User: The target is a bacterial aminotransferase class I/classII large domain-containing protein: MVAEFHARRDLVVDGLNAIPGFRCLRPEGAFYVFPNVSGTGLSGPEVTDRLLHDGGVSVLAGTAFGKTGLHHLRISYANSQENLRHALARIAEVVEHLAELAPVRE

The starting nanobody, numbered sequentially along its chain, is: QVQLQESGGGLVQAGGSLRLSCAASAALPSGTFVGWYRQAPGKERAAAAAAGRNGRIIAADSVKGRFTISRDNAKNTVYLQMNSLKPEDTAVYYCAAIVLGPSFDLYWGQGTQVTVSS

A model of the two together, with the target as the first chain:
């Protein structure tokens, strides 16, 4: 097992799970994660669209796997930690804009 | 680097309440996203309640109406008030800060155990 590959996996899983509305299971041996984004109140295709147009981040909607993927994304973590951190920053920023629209508790 | 320290966890009966505190070792930069996250047995860590940098709050559906997050920016402290606790709320609770900028900087506390007995 390559320690760098596990470090990239852990970075992505921990980073996605720190973003409100995202729930991401830790994969075993895969190059992809499939975060559930239903906690954002949007479908996978809607989140994908917001990430592209608002954040400049291109990811795949989980609907490539049929109806069971409606609230999921597919994100590759076969990338450098630097690039993964930049992608996570953009995703978190987009989600912040969604949180600004949610009801506020004072 | 910023260090986060949680306190207030423990054992509580179902229906009870707990208040968690997260103290940051230094003032958090503007654009910092702070929240409470939890990892239940057999699950990945996920947001329980979080506040955006504009003070807006997202709570997971499973805790909506029961958990309230608040911030005291002057004290660099974030609180999680947990009411009407259920056994399903049993988890390690983490405070986390995401510093948004040219890159993603994620800081986690060490976690505090919350156990809700029936």
């Amino acid at each position: 097992m390559v320690a760098e590959f596990h470090a990239r996996r852990d970075l992505v899983v921990d980073g996605l799970n720190a973003i409100p509305g995202f729930r991401c299971l830790r994969p075993e041996g895969a190059f992809y994660v499939f975060p559930n984004v239903s906690g954002t109140g949007l479908s996978g295709p809607e989140v994908t669209d917001r990430l592209l147009h608002d954040g400049g981040v291109s990811v795949l909607a989980g609907t490539a796997f049929g109806k069971t993927g409606l609230h999921h994304l597919r994100i590759s973590y076969a990338n450098s930690q630097e690039n993964l951190r930049h992608a996570l920053a953009r995703i978190a920023e987009v989600v912040e804009h969604l949180a600004e629209l949610a009801p506020v508790r004072e | 680097q910023v260090q986060l320290q949680e306190s207030g966890g423990g054992l509580v009966q179902a229906g009870g309440s707990l208040r968690l505190s997260c103290a940051a070792s230094a003032a958090l930069p503007s654009g910092t996203f702070v929240g409470w996250y939890r990892q239940a047995p057999g699950k990945e860590r996920a947001a329980a309640a979080a506040a955006g940098r504009n003070g807006r709050i997202i709570a997971a559906d499973s805790v909506k109406g029961r958990f309230t997050i608040s911030r005291d920016n002057a004290k660099n402290t974030v609180y999680l008030q947990m009411n009407s606790l259920k056994p399903e709320d049993t988890a390690v609770y983490y405070c986390a800060a995401i510093v948004l900028g040219p890159s993603f900087d994620l800081y986690w506390g060490q976690g505090t155990q919350v156990t809700v007995s029936s």

Model: Every structure and binding effect described here is a computed prediction, not a laboratory measurement.

User: Does a candidate with G101K, F104L and L106F outperform the starting binder?

Model: No, it is predicted to underperform badly. In the starting binder, G101 hydrogen-bonds through its backbone to target R90, F104 nestles among target G15, R85, L88, A89 and A92, and L106 rests on target A18. The candidate has no reliable placement, so its contacts cannot explain the loss. Leucine may underfill the ring's space, but any of the swaps could be responsible. The starting design remains the current lead.

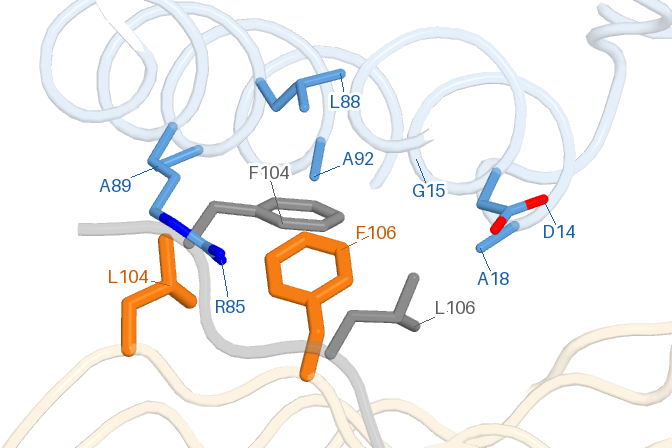
F104L and L106F are overlaid on the starting pose, with old side chains gray, new ones orange and target residues, including G15, A18 and L88, blue. Dashes in these pictures mark polar contacts in a single prediction; the description keeps to bonds found in a majority of the models.

User: Indicate whether F33L, R53Y and L100V together raise, lower or preserve binding.

Model: They lower predicted binding sharply and are dropped. Binder F33 lies against target P20, while binder L100 meets target E96 and binder R53 grazes it. No dependable complex emerges after the swaps. Losing an aromatic ring against proline, or a positive charge near glutamate, could each matter.

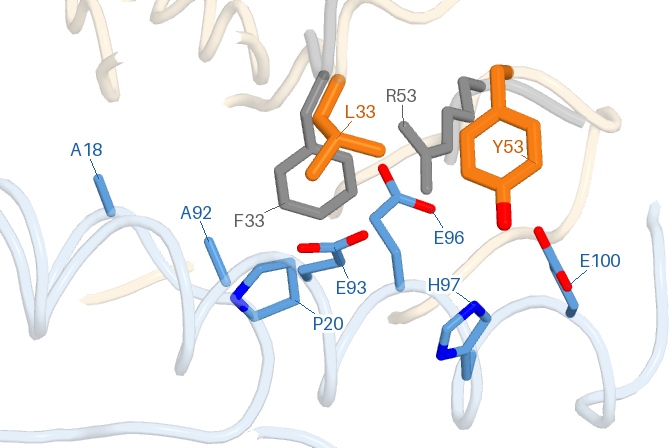
R53Y and F33L are superimposed on the starting pose near target P20, E96 and H97.

User: What is the expected outcome of G52T, R56A and P102G?

Model: Probably much weaker binding, so the current lead stands. Binder G52 has no lasting contact, R56 only brushes target E100, and the backbone of binder P102 hydrogen-bonds to target H86. The candidate's position is uncertain. Glycine and proline strongly influence backbone flexibility, so altered loop shape is a possible cause.

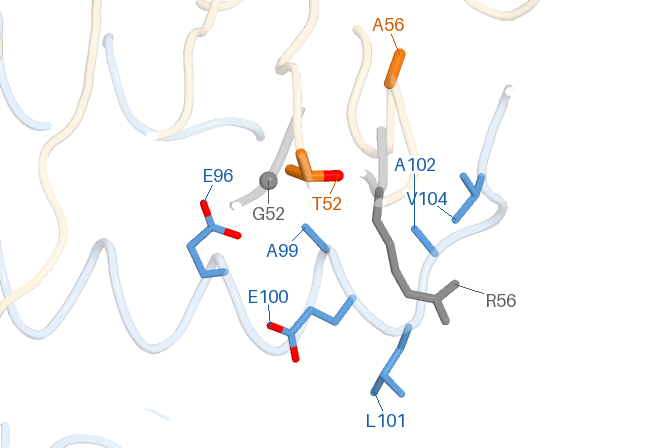
G52T and R56A are laid onto the starting pose beside target E96, A99 and E100.

User: I'm thinking about R56L, I57L and F104L. Worth it?

Model: Probably not; binding is predicted to fall steeply. Binder R56 and I57 have little or no contact to lose, whereas F104 bridges two target helices. Without a credible pose the cause stays open, though F104L is now common to two failures. The current lead is unchanged.

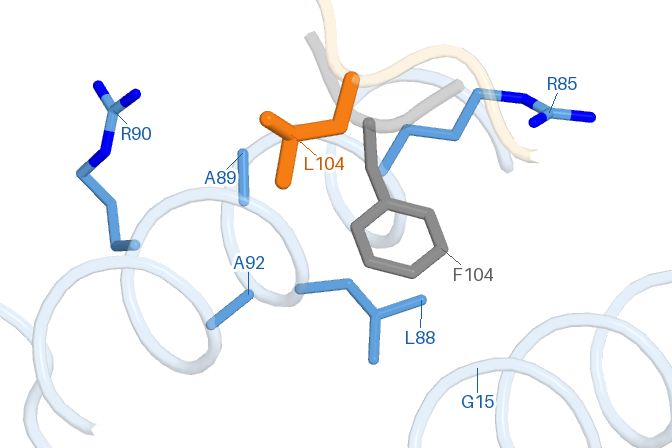
F104L is overlaid on the starting pose among target G15, R85, L88 and A89.

User: Do T32I, I58Y and L100V leave binding intact?

Model: Yes, and predicted binding improves, making this candidate the current lead. Binder T32 has no steady partner, but I32 lies along target A92, E93 and E96, plausibly covering alanine and the glutamates' nonpolar stems. Binder position 58 trades target A99 for P20, a good partner for a ring. Binder position 100 moves from target E96 to A89 and E93.

The whole pose shifts: binder F33 gains target V95, while backbone hydrogen bonds to target N17 and R90 and a contact with target L25 disappear. No single swap can take the credit.

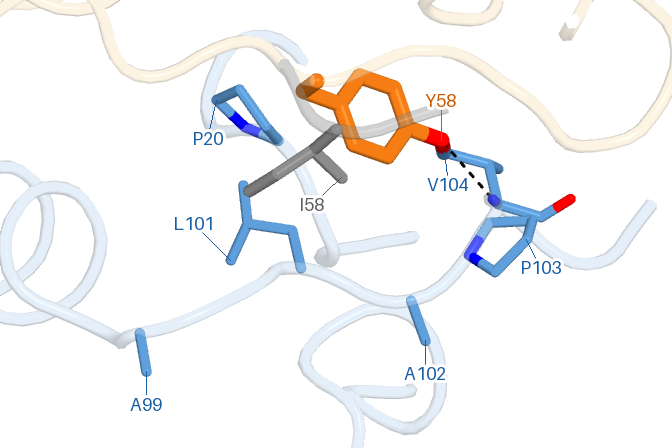
I58Y is shown with target P20, A99 and V104.

User: Imagine a version differing from the current lead only by F33M, R53F and Y58G. How would its affinity compare?

Model: Its modelled affinity is far lower, so it is set aside. In the current lead, F33 and Y58 both touch target P20, and binder R53 forms a salt bridge with target E96. The swaps remove both rings and the charge, which may be why no convincing complex forms.

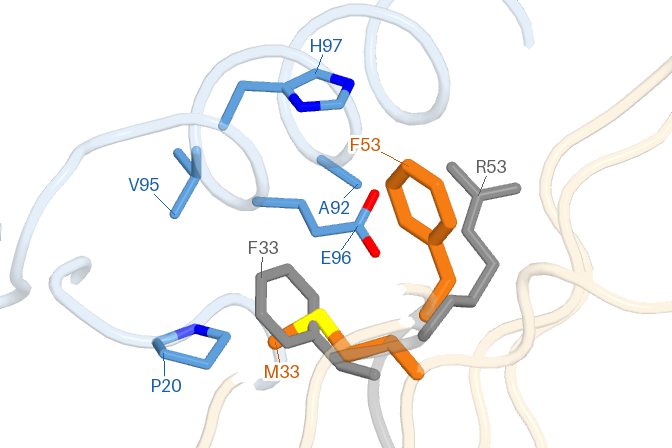
F33M and R53F are superimposed on the earlier pose near target P20, V95 and E96.

User: Does the candidate with A50V and F104M outperform the current lead?

Model: Yes, it is predicted to bind better, and both swaps carry forward. Binder A50 scarcely reaches target P20, whereas the larger valine sits against it. Binder M104, flexible and hydrophobic, keeps the ring's contacts with target G15, L88 and A89. Elsewhere, binder F33 gains target A92 and binder N54 hydrogen-bonds to the backbone of target E96, though binder I98 loses target A18. Fuller packing around the proline may help, but neither swap is isolated.

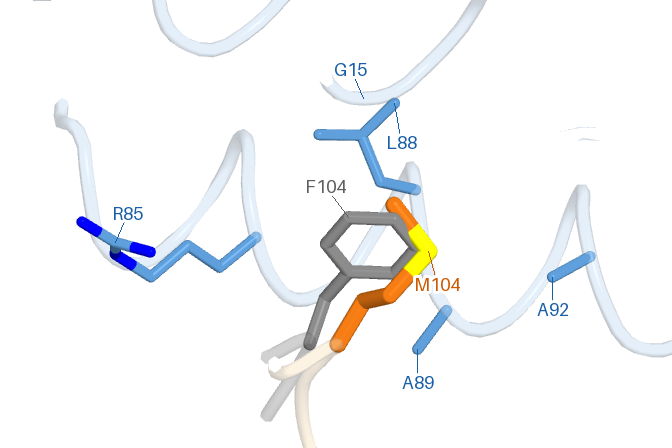
F104M appears among target G15, R85, L88 and A89.

User: Do R53K, N54R and R56M raise, lower or preserve binding?

Model: They lower it greatly in the prediction and are not kept. Binder R53 and N54 hold target E96 through a salt bridge and hydrogen bonds, while binder R56 skims target A99 and P103. The candidate cannot be placed reliably. Positive residues remain at binder positions 53 and 54, suggesting that charge alone is not enough.

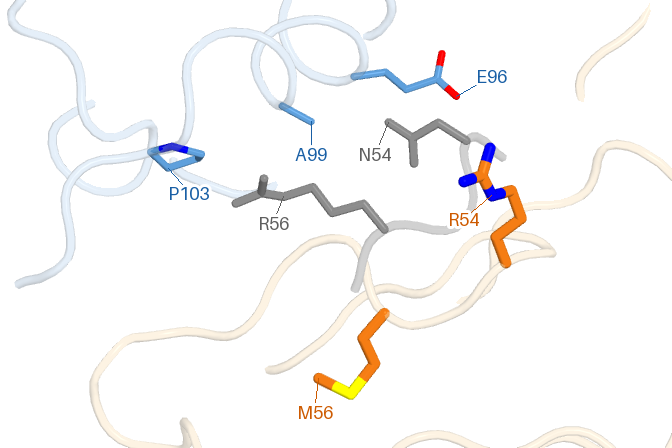
N54R and R56M are laid onto the earlier pose beside target E96, A99 and P103.

User: What should I expect from G101A and M104V?

Model: Much weaker predicted binding, so the current lead holds. There, binder G101 again has its backbone hydrogen bond to target R90, but A101 makes no stable contact. Binder V104 touches target R85, L88 and A89, yet lacks methionine's contact with target G15. Binder N54 also loses its bond to the backbone of target E96. Valine may be too short to span the helices, or alanine may distort the loop.

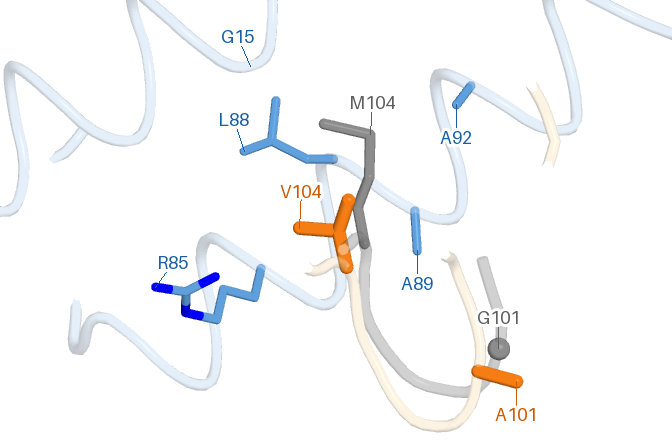
M104V and G101A are shown with target G15, R85, L88 and A89.

User: How about R56K and L106F? Are they worth making?

Model: Probably not; a large drop in binding is predicted, and neither is kept. Binder R56 is peripheral, and lysine preserves its charge. Binder L106 sits on target A18, where phenylalanine might be too bulky. That makes L106F the likelier culprit, although there is no trustworthy pose to confirm it.

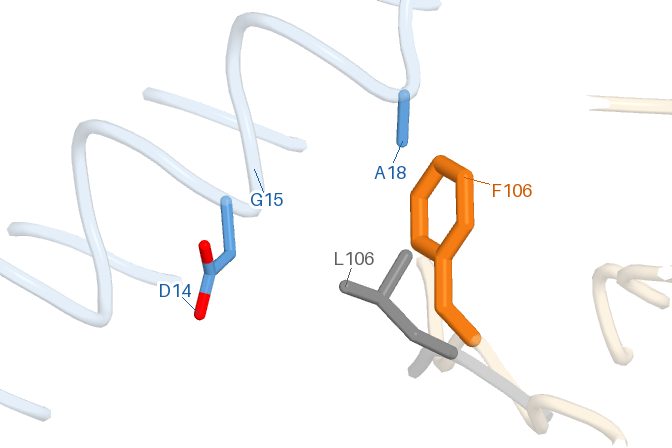
L106F is overlaid on the earlier pose near target D14, G15 and A18.

User: Does binding survive P102L, M104V and L106K?

Model: No, predicted binding is severely impaired, and the current lead stays. Binder P102 makes backbone hydrogen bonds to target H86 and R90, while binder M104 and L106 cover nonpolar surface. The candidate finds no clear position. Loosening the loop, shortening one side chain and putting a charge beside target A18 could all contribute.

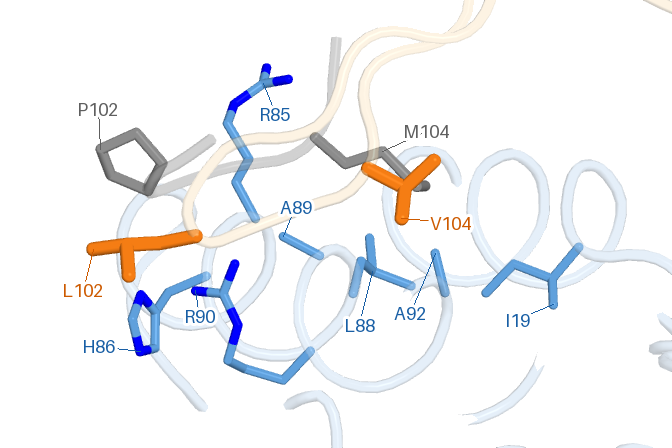
M104V and P102L are superimposed on the earlier pose by target H86, L88 and R90.

User: Suppose only G31A, N54L and M104F change. How would affinity compare?

Model: Computed affinity is higher, and this becomes the current lead. The restored binder F104 keeps methionine's packing partners and adds target I19 and R85. Binder L54 gives up asparagine's hydrogen bonds but still leans on target E96, and binder I98 regains target A18. Binder position 31 has no steady contact before or after. The ring may fill its space more fully, but the gain belongs to the combination.

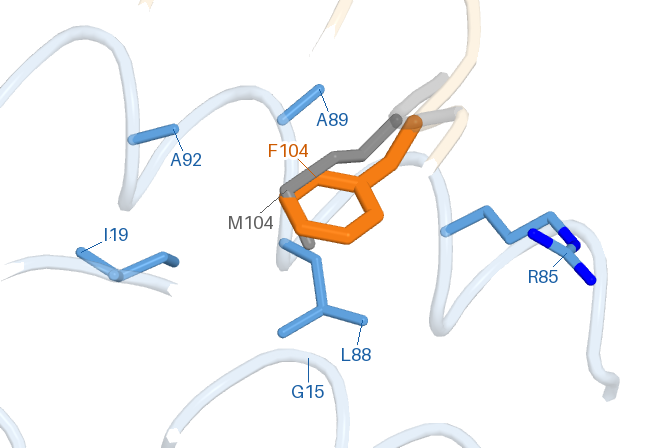
M104F is shown among target G15, I19, R85, L88 and A89.

User: Does a candidate carrying I32V, R53K and R56P beat the current lead?

Model: No, it is predicted to bind less well and is dropped. Binder V32 keeps target E96 but loses isoleucine's contacts with target A92 and E93. Binder K53 merely grazes target E96, without arginine's salt bridge. Binder P56 loses arginine's packing and hydrogen bond at target A99. Together these suggest a looser hold on this helix.

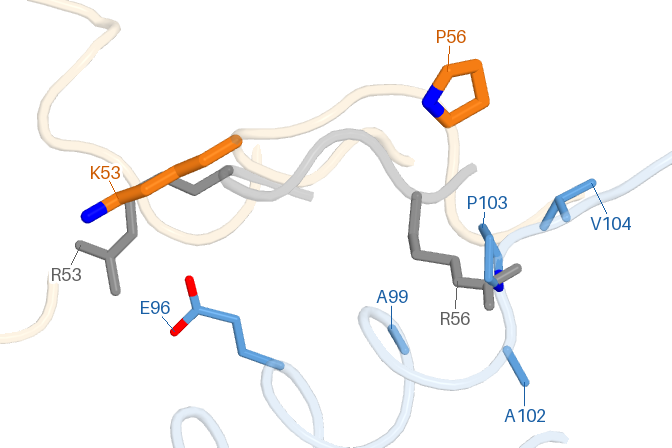
R56P and R53K appear beside target E96, A99 and P103.

User: Tell me whether I32H, F33L and F104D raise, lower or preserve binding.

Model: They lower predicted binding drastically, so the current lead stands. Binder I32 and F33 cover the target helix from A92 to E96, and binder F104 occupies a largely nonpolar hollow. No reliable pose remains. Burying aspartate's charge in that hollow would probably be costly, though the other swaps may hurt too.

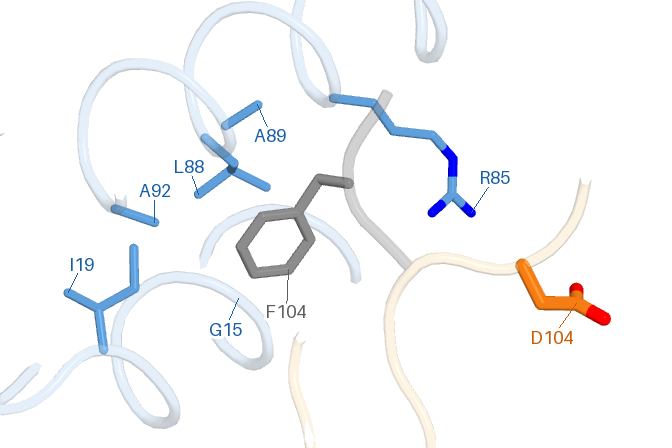
F104D is laid onto the earlier pose among target G15, I19, L88 and A89.

User: What is the likely result of R56L and V100T?

Model: Binding is expected to stay about the same, so the current lead is retained. Binder L56 still touches target A99, without arginine's hydrogen bond. Binder T100, shaped much like valine, keeps target A89 and replaces packing on target E93 with a hydrogen bond. Binder E44 loses both packing on target R26 and an unfavorable approach to target D14. These changes may be minor or may cancel.

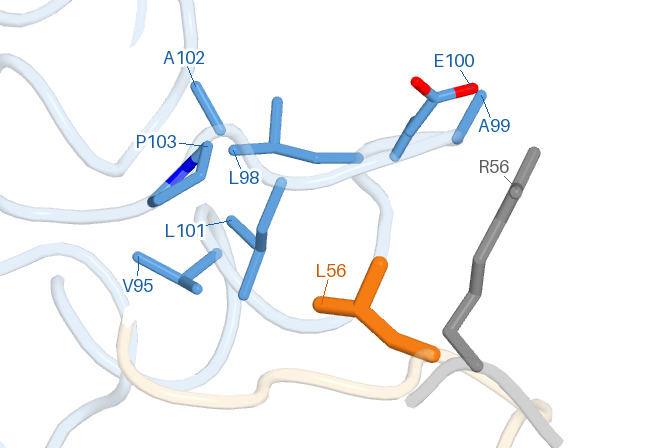
R56L is shown near target A99, E100 and P103.

User: I'm considering R56G and D105N. Worth it?

Model: Not for binding; little change is expected, and neither swap carries forward. Binder G56 gives up target A99 and just brushes target L101. Binder N105 grazes target R85, where aspartate has no steady contact. The like-charge approach of binder E44 to target D14 also disappears. Binder R56 again looks dispensable.

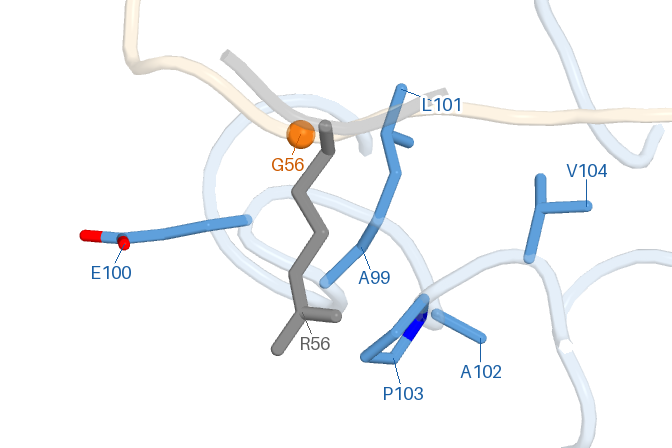
R56G appears with target A99, L101 and P103.

User: Do V100P and L106F leave binding intact?

Model: No, modelled binding is far weaker, and both are discarded. Binder P100 loses valine's contacts with target A89 and E93. Binder F106 lies against target L11, D14 and G15 instead of leucine's partner, A18. Proline may bend the loop unfavorably, and the ring may not fit where leucine does.

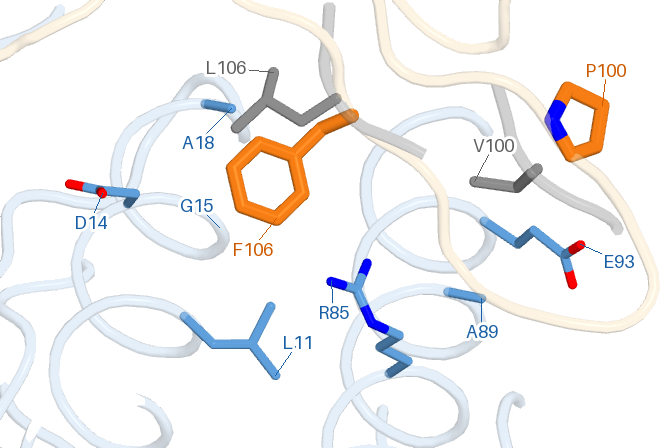
L106F and V100P are shown with target L11, D14, A18, A89 and E93.

User: Which design is best overall?

Model: The current lead, which is predicted to bind far better than the start, with a confidently modelled interface. It carries G31A, T32I, A50V, N54L, I58Y and L100V: QVQLQESGGGLVQAGGSLRLSCAASAALPSAIFVGWYRQAPGKERAAAAVAGRLGRIYAADSVKGRFTISRDNAKNTVYLQMNSLKPEDTAVYYCAAIVVGPSFDLYWGQGTQVTVSS

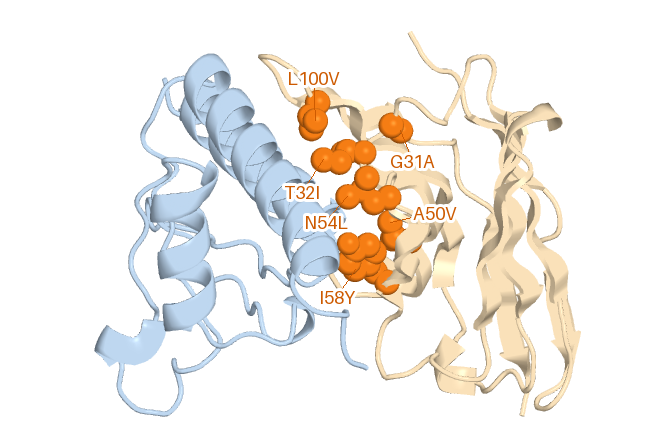
The whole final complex shows the target in pale blue and the binder in pale orange, with side chains differing from the start as orange spheres.

User: What does this target want from a binder?

Model: The predictions favor hydrophobic coverage of neighboring helices and the loop around target P20, though the swaps come in groups, so individual preferences are inferred. Binder position 104 suits phenylalanine or methionine, reaching from target G15 to L88. Binder F33, V50 and Y58 surround target P20, while binder Y37, I98 and L106 cover target A18. Binder I32 and a compact valine or threonine at 100 line the helix around target E93. Salt bridges join binder R53 to target E96 and binder E44 to target R26.

Binder position 56 tolerates leucine or glycine. The predictions disfavor candidates that replace binder F33, R53, G101 or P102, or that carry proline at 100, leucine, valine or aspartate at 104, or phenylalanine or lysine at 106.